The target is a Cupin 2 conserved barrel domain-containing protein from Pseudomonadota, or possibly one domain of it: MTMRIHVHAELAGDYDLRDLDTFRLDGAHEIKTGIVRIAKGTRSPAAGLRALADHEIGYVVSGKVRVETEAGVLDVSCGDTLIASPDIPHATTALEDTVIFFALAIRCKVE

The starting binder is an antibody Fv: VH: QVQLQQSGTELVMPGASVKMSCKASGYKVTQYILHWVKQRPGQGLEWIGSISFRFGDPSHNEKFKGKATLTVDESSSTAYMQLSSLTSEDSAVYFCSRLVTSEKDGGYWGQGTSVTVSS VL: DIVLTQSPAILSVSPGERVSFSCRASQNIYNMVHWYQQRTNESPRLIIKYANTLESGIPSRFSGSGSGTDFTLSINSVESEDIADYYCQQSFNFPRTFGGGTKLELK

Computed backbone of the complex, before any changes:
Amino acid sequence: MTMRIHVHAELAGDYDLRDLDTFRLDGAHEIKTGIVRIAKGTRSPAAGLRALADHEIGYVVSGKVRVETEAGVLDVSCGDTLIASPDIPHATTALEDTVIFFALAIRCKVE
Amino acid sequence: QVQLQQSGTELVMPGASVKMSCKASGYKVTQYILHWVKQRPGQGLEWIGSISFRFGDPSHNEKFKGKATLTVDESSSTAYMQLSSLTSEDSAVYFCSRLVTSEKDGGYWGQGTSVTVSS
Amino acid sequence: DIVLTQSPAILSVSPGERVSFSCRASQNIYNMVHWYQQRTNESPRLIIKYANTLESGIPSRFSGSGSGTDFTLSINSVESEDIADYYCQQSFNFPRTFGGGTKLELK
Repeated sequence: MTMRIHVHAELAGDYDLRDLDTFRLDGAHEIKTGIVRIAKGTRSPAAGLRALADHEIGYVVSGKVRVETEAGVLDVSCGDTLIASPDIPHATTALEDTVIFFALAIRCKVE
Repeated sequence: QVQLQQSGTELVMPGASVKMSCKASGYKVTQYILHWVKQRPGQGLEWIGSISFRFGDPSHNEKFKGKATLTVDESSSTAYMQLSSLTSEDSAVYFCSRLVTSEKDGGYWGQGTSVTVSS
Repeated sequence: DIVLTQSPAILSVSPGERVSFSCRASQNIYNMVHWYQQRTNESPRLIIKYANTLESGIPSRFSGSGSGTDFTLSINSVESEDIADYYCQQSFNFPRTFGGGTKLELK
């Protein structure tokens, strides 16, 4: 049995994404975890909305983001958890300098 | 050491287009947005827009939508700006810049590209 | 858009004098203002970031202060190499905006 600790150094830049761990669940599925810094005013994508193919769990460690969807707008603050289903078009704008821990549930494509 | 190296001086005719480049080195370009700034002779600094090497999606000052087209080539760490339908109002020096985005980050500027639209 | 208003447009001083540059924002931008020096025919150079943090390599005679809407850049003893245009810039929102600039010249 192995425990790993990711002791974080300081994050910088407009969009500083660090992979932490990837957990292989079976031959076709994995969970990828990471942490990201998004500078205030940074929007991802810069224009329009973008959908991801994976289930996403995001926890706001610090700061605040605004999530735009076709259905409306919601704010996600420090201490909140956002859960996004696959293929939901959205955009995220940092209302403050923001740090988010995230996990993606990934179906690995076998060639 | 962070460097932003811009392409050389352009002398162009009214109505034409010009495409300039900005090659970034010395840092992880995918972590930073690259900005473009206009300065007319004897005038101040004006933000044109920005683009992410990671996402390739530009953001523009409304004044420059339709005038400036921003693109990137991540593999060469090079950003491009094309100016279209040139007029004398477009005669300026154009800078690329990695503007300050965190307390740990420096701010860096290219040497500028001078564009002169003949009259 | 956030408007940054710099005043005065021109500062004329003698060497060794203290000088202050003003930048006023049209809304609260907290400390998200940065100051640039631009000498004739040069690119801008970062001097102060986040209102009061001196950039590495910049002489200690430069300092910054303020928060909210009113910001000041100061040079406590002007030297001839400080002759330049000075700009404030906000990073609080997009579009990024610059002040109109203040020209520093010697008497």

The site spans the target's strands and loops, taking in A12 to R18, A39 to R43, P45 to A47, R50, R66 and T93 to D97. Binder residues are marked HC (heavy chain) or LC (light chain) and numbered sequentially along each chain, while unmarked residues belong to the target. Every structure and outcome here is computed, not measured.

## Step 1: Acids and a ring

What do HC D57E in CDR-H2 and LC N31D and LC M32F in CDR-L1 do together?

Prediction: They rank lower than the starting design, our reference. The replacements lengthen one acid and add another beside a new ring, but neither design has a reliable pose to explain the result.

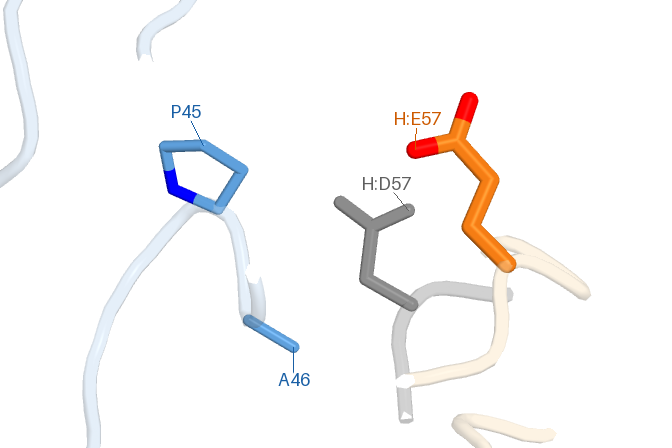
HC D57E with target P45 and A46, showing the old side chain in gray, the new in orange and the target in blue. These views use one predicted model apiece and draw its polar contacts as dashes; the text counts only contacts that most of the models share.

## Step 2: Shifting aromatics

How about HC Y32V and HC I33F in CDR-H1, plus LC N93F in CDR-L3?

Prediction: The set is computed to be unfavorable. One loop's aromatic ring shifts by a position and the other loop gains one, yet the binder's placement stays uncertain.

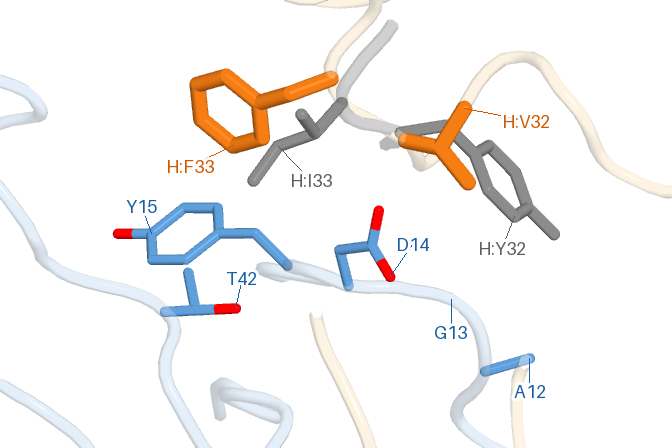
HC I33F and HC Y32V with target A12 to Y15 and T42.

## Step 3: A larger ring

Does LC Y50W in CDR-L2 help?

Prediction: It is expected to weaken binding. Tryptophan offers a broader face than tyrosine, but no dependable contacts emerge to interpret.

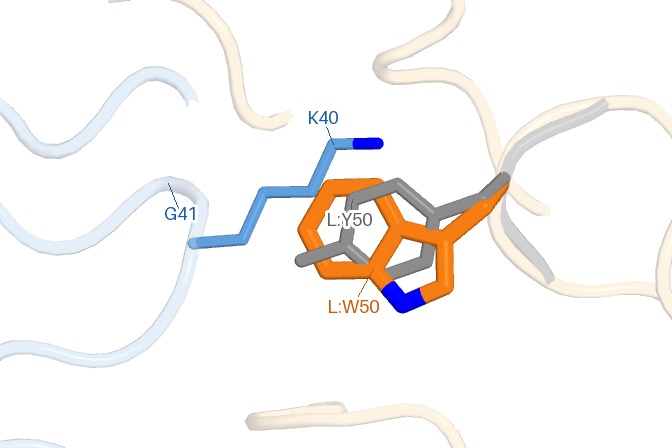
LC Y50W with target K40 and G41, the old binder overlaid on the new pose.

## Step 4: Redistributing nonpolar surface

What happens with HC I33F, HC T101L in CDR-H3 and LC F94Q in CDR-L3?

Prediction: This design ranks lower. Nonpolar surface moves from the light chain to the heavy chain without settling where the antibody sits.

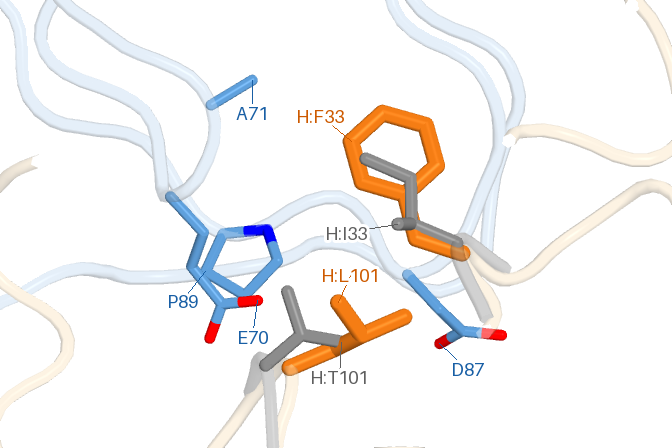
HC T101L and HC I33F with target E70, A71, D87 and P89, the old binder overlaid on the new pose.

## Step 5: Removing a charge

How does LC R96F in CDR-L3 fare?

Prediction: The replacement is computed to be unfavorable. It trades a charged hydrogen bond donor for a nonpolar ring, though the pose is too uncertain to say why that matters.

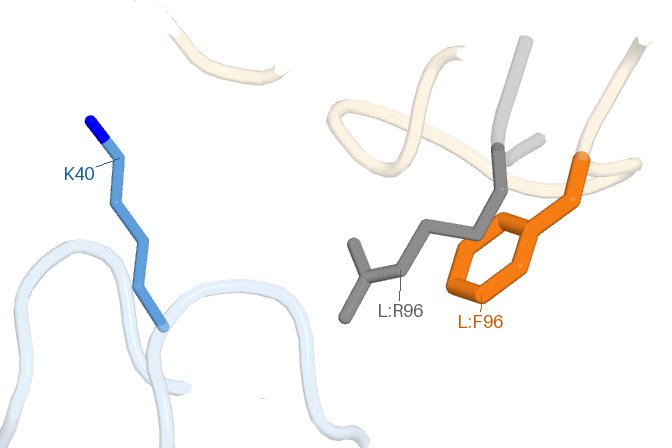
LC R96F with target K40.

## Step 6: Glycine and tryptophan

What if HC S59G in CDR-H2 accompanies LC Y50W?

Prediction: The pair ranks lower. One side chain disappears and another grows, and there is still no trustworthy interface to inspect.

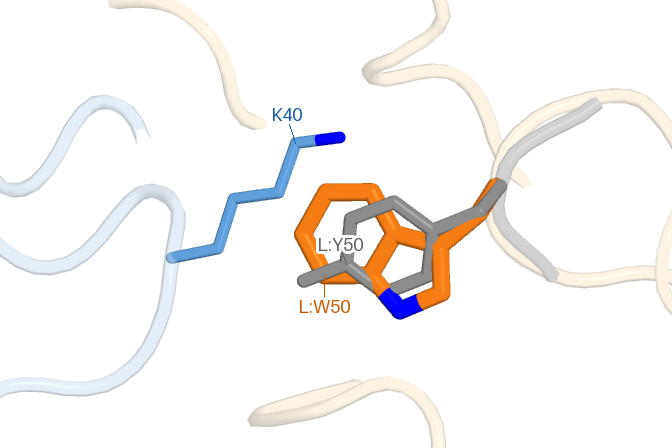
LC Y50W with target K40, the old binder overlaid on the new pose.

## Step 7: Bulk and flexibility

Does HC I33F help alongside HC S102G in CDR-H3?

Prediction: Together they are predicted to weaken binding. A bulkier CDR-H1 and a more flexible CDR-H3 leave the pose unresolved, and the starting design remains the reference.

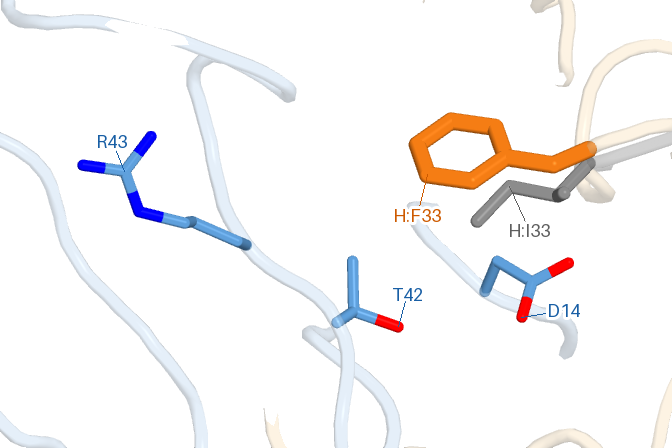
HC I33F with target D14, T42 and R43.

## Step 8: Trimming CDR-H3

What comes of combining HC T101A, HC S102G and LC Y50W?

Prediction: The trio ranks higher and becomes the reference. A credible pose now appears around target K40, which forms a backbone-to-backbone hydrogen bond with HC G102 and rests against LC W50. HC A101 just grazes D14, A39, K40 and T42.

Smaller side chains may let the loop's backbone approach, while tryptophan suits lysine's long hydrocarbon stem. No single replacement earns the credit: two appear in earlier, lower-ranked designs, and HC T101A is not tested alone.

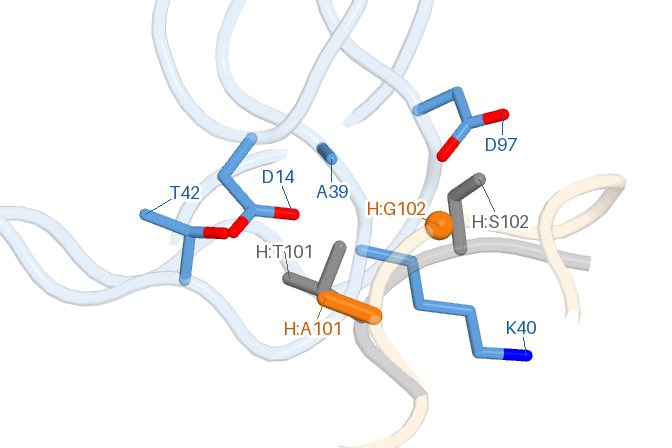
HC T101A and HC S102G with target D14, A39, K40, T42 and D97, the old binder overlaid on the new pose.

## Step 9: Two serines

How do HC G102S and LC M32S compare with the reference?

Prediction: They rank far lower and are dropped. In the reference, HC G102 bonds to K40 and LC M32 lies against K40 and L95, but the serine version has no clear pose. Losing glycine's flexibility, methionine's nonpolar surface or both could be responsible.

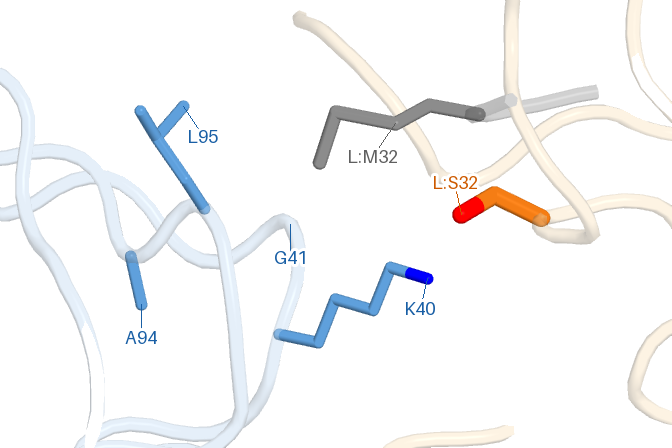
LC M32S with target K40, G41, A94 and L95.

## Step 10: Two light chain loops

What about LC M32F with LC S91N in CDR-L3?

Prediction: The pair is predicted to strengthen binding and is carried forward. LC F32 keeps methionine's contacts with K40 and L95 and adds G41, which LC position 91 only brushes before and after. A flat ring plausibly fits over glycine's exposed backbone, although the two replacements are not separated.

Elsewhere, LC Y30 loses its hydrogen bond and packing with R66, and HC S59 takes over from LC F94 against A46.

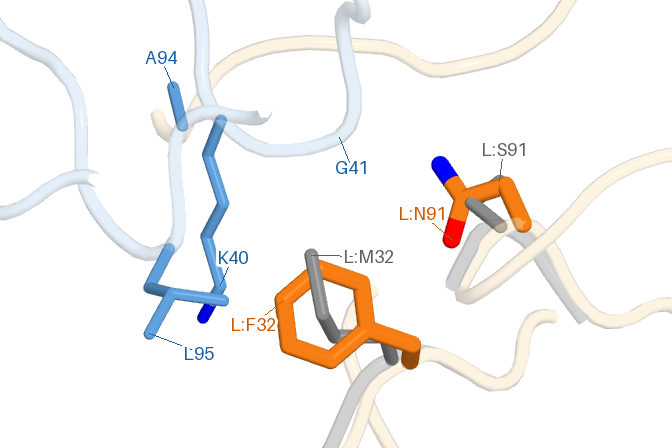
LC M32F and LC S91N with target K40, G41, A94 and L95.

## Step 11: Exchanging amides

What is the effect of HC Q31M in CDR-H1 with LC N31K?

Prediction: Binding is predicted to weaken sharply, so the reference stands. HC Q31 normally hydrogen bonds to D16, and LC N31 to K40. With both replaced, the binder has no convincing placement. Methionine cannot reproduce glutamine's side chain bond, and the new lysine may repel K40.

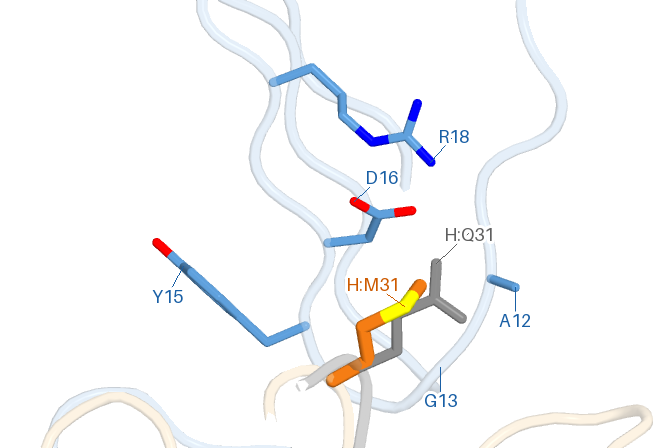
HC Q31M with target A12, G13, Y15, D16 and R18.

## Step 12: Smaller residues and an acid

How do HC T30S and HC Y32A in CDR-H1 fare with HC S59E?

Prediction: They are computed to be strongly unfavorable. HC Y32 covers G13 and D14, whereas alanine hardly reaches D14. HC position 30 loses a faint contact with Y15, and HC E59 meets A46 as serine does.

HC R98 gains a salt bridge to D14 and HC D105 no longer crowds that acid, but HC E103 now presses against the like-charged E96. The lost ring and new repulsion may outweigh the gains.

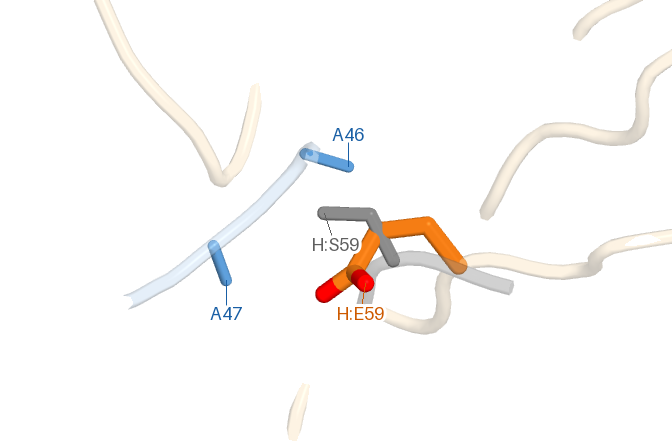
HC S59E with target A46 and A47.

## Step 13: Glycine in CDR-H2

What does HC S59G do alone?

Prediction: It ranks higher and gives the new reference. Serine sits against A46, while glycine only skims A46 and A47. However, HC D57 gains a hydrogen bond to the A46 backbone, and LC F94 leaves R43 for A46 and A47.

Removing the side chain seems to let neighbors settle onto this alanine loop. The same replacement is part of the lower-ranked pair in step 6, so its benefit probably depends on the surrounding interface.

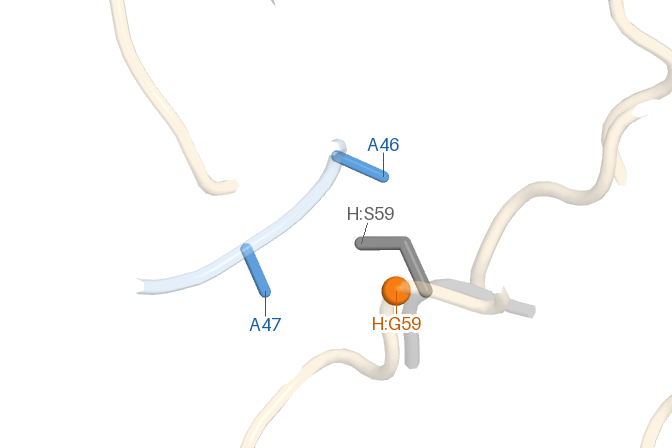
HC S59G with target A46 and A47.

## Step 14: Phenylalanine in CDR-H2

Does HC S52F improve on the reference?

Prediction: It is computed to be unfavorable. Serine has no consistent target contact, and phenylalanine reaches Y15. Meanwhile, HC D57 loses its bond to A46, and LC F94 gives up A47 for R43. The added bulk may gain one contact by disturbing a better arrangement nearby.

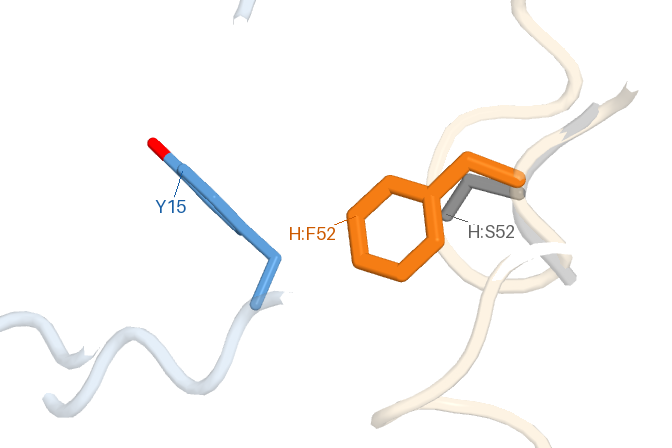
HC S52F with target Y15.

## Step 15: Two new charges

What happens when HC Q31K joins LC F94E?

Prediction: The design ranks lower. HC K31 keeps the backbone bonds to D14 and Y15 and forms a salt bridge with D16, but lies near the positive R18. LC E94 makes only glancing contact with R43 and A46, losing the ring's packing on the alanines.

HC R54 and HC F55 gain packing on L17, while HC D57 loses its A46 bond and HC E103 its K40 contact. The gains apparently fail to cover the costs.

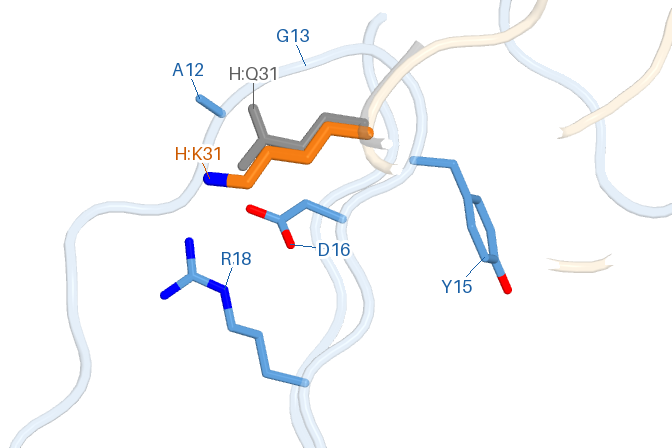
HC Q31K with target A12, G13, Y15, D16 and R18.

## Step 16: Longer side chains

How about HC Q31K, HC I33F and HC D57E?

Prediction: This set is predicted to weaken binding. Lysine again pairs with D16 close to R18. HC F33 retains isoleucine's D14 contacts and adds Y15 and T42. HC E57 forms a salt bridge with R50, giving up aspartate's P45 packing and A46 bond. Those losses or repulsion from R18 may explain the drop, though the ring could also contribute.

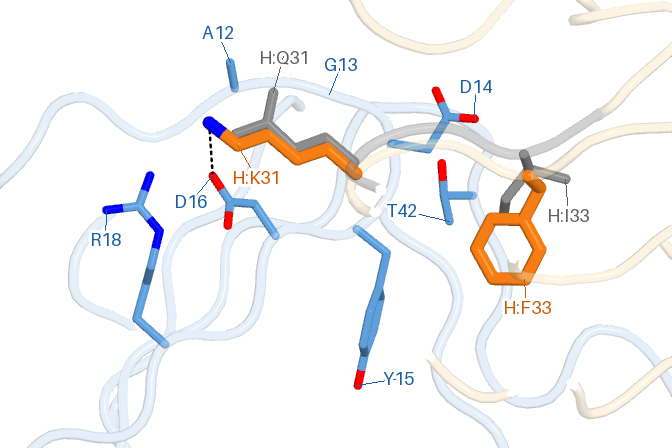
HC Q31K and HC I33F with target A12 to D16, R18 and T42.

## Step 17: CDR-H1 and CDR-L3

What follows from HC Q31A, HC I33D and LC N91S?

Prediction: They rank far lower. In the reference, HC Q31 bonds to D16, HC I33 leans on D14, and LC N91 lightly touches K40 and G41. The variant has no reliable pose. Placing an acid beside D14 while removing the D16 bond is a plausible cause.

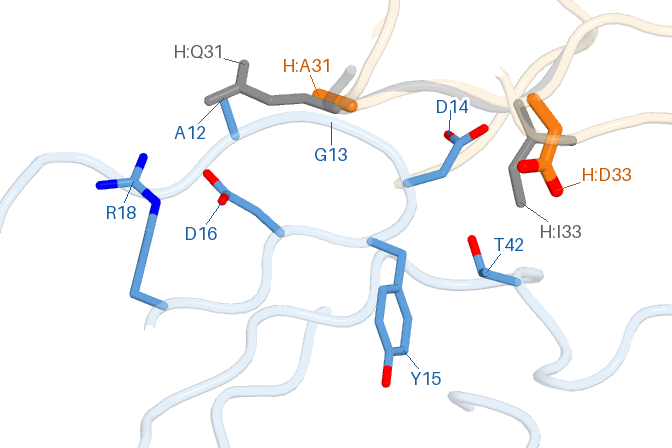
HC Q31A and HC I33D with target A12 to D16, R18 and T42.

## Step 18: One more carbon

What does LC V33L in CDR-L1 change?

Prediction: It ranks about the same and is not kept. Neither valine nor leucine steadily touches the target, and a new contact between HC F55 and L17 brings no clear advantage.

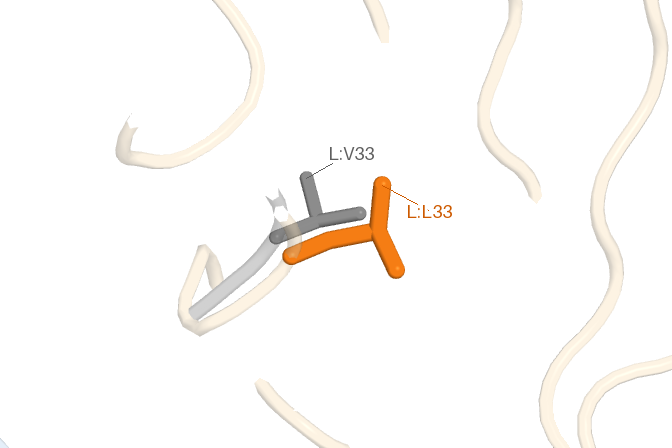
LC V33L, with no target residue close enough to draw.

## The resulting design

The best design comes from step 13 and ranks far higher than the start, with a moderately confident predicted interface. It carries HC S59G, HC T101A, HC S102G, LC M32F, LC Y50W and LC S91N.

Its sequence is: VH: QVQLQQSGTELVMPGASVKMSCKASGYKVTQYILHWVKQRPGQGLEWIGSISFRFGDPGHNEKFKGKATLTVDESSSTAYMQLSSLTSEDSAVYFCSRLVAGEKDGGYWGQGTSVTVSS VL: DIVLTQSPAILSVSPGERVSFSCRASQNIYNFVHWYQQRTNESPRLIIKWANTLESGIPSRFSGSGSGTDFTLSINSVESEDIADYYCQQNFNFPRTFGGGTKLELK

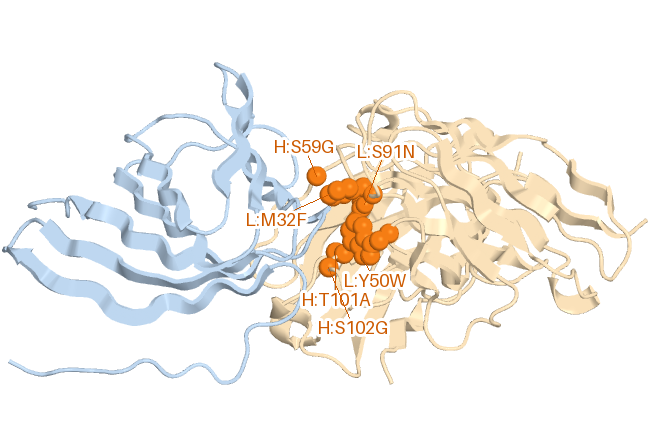
The whole complex, with the target pale blue, the binder pale orange and side chains that differ from the start as orange spheres.

## What this target wants

Around K40, the predictions favor small residues at HC 101 and HC 102, aromatic rings at LC 32 and LC 50, and a neutral hydrogen bond partner at LC 31. LC R96 bonds to the neighboring G41 backbone, and LC F92 rests on R66.

Along A12 to L17, they favor keeping the amide of HC Q31, the ring of HC Y32 and the aliphatic HC I33, supported by HC R54 and HC F55. At P45 to A47, glycine at HC 59 appears to make room for the short acid HC D57 and the nonpolar LC F94.

The predictions argue against bulk at HC 52 and, less directly, against new charges beside like charges at D14, R18 or K40. Most of these preferences come from combined replacements, so they are best read as features that work together.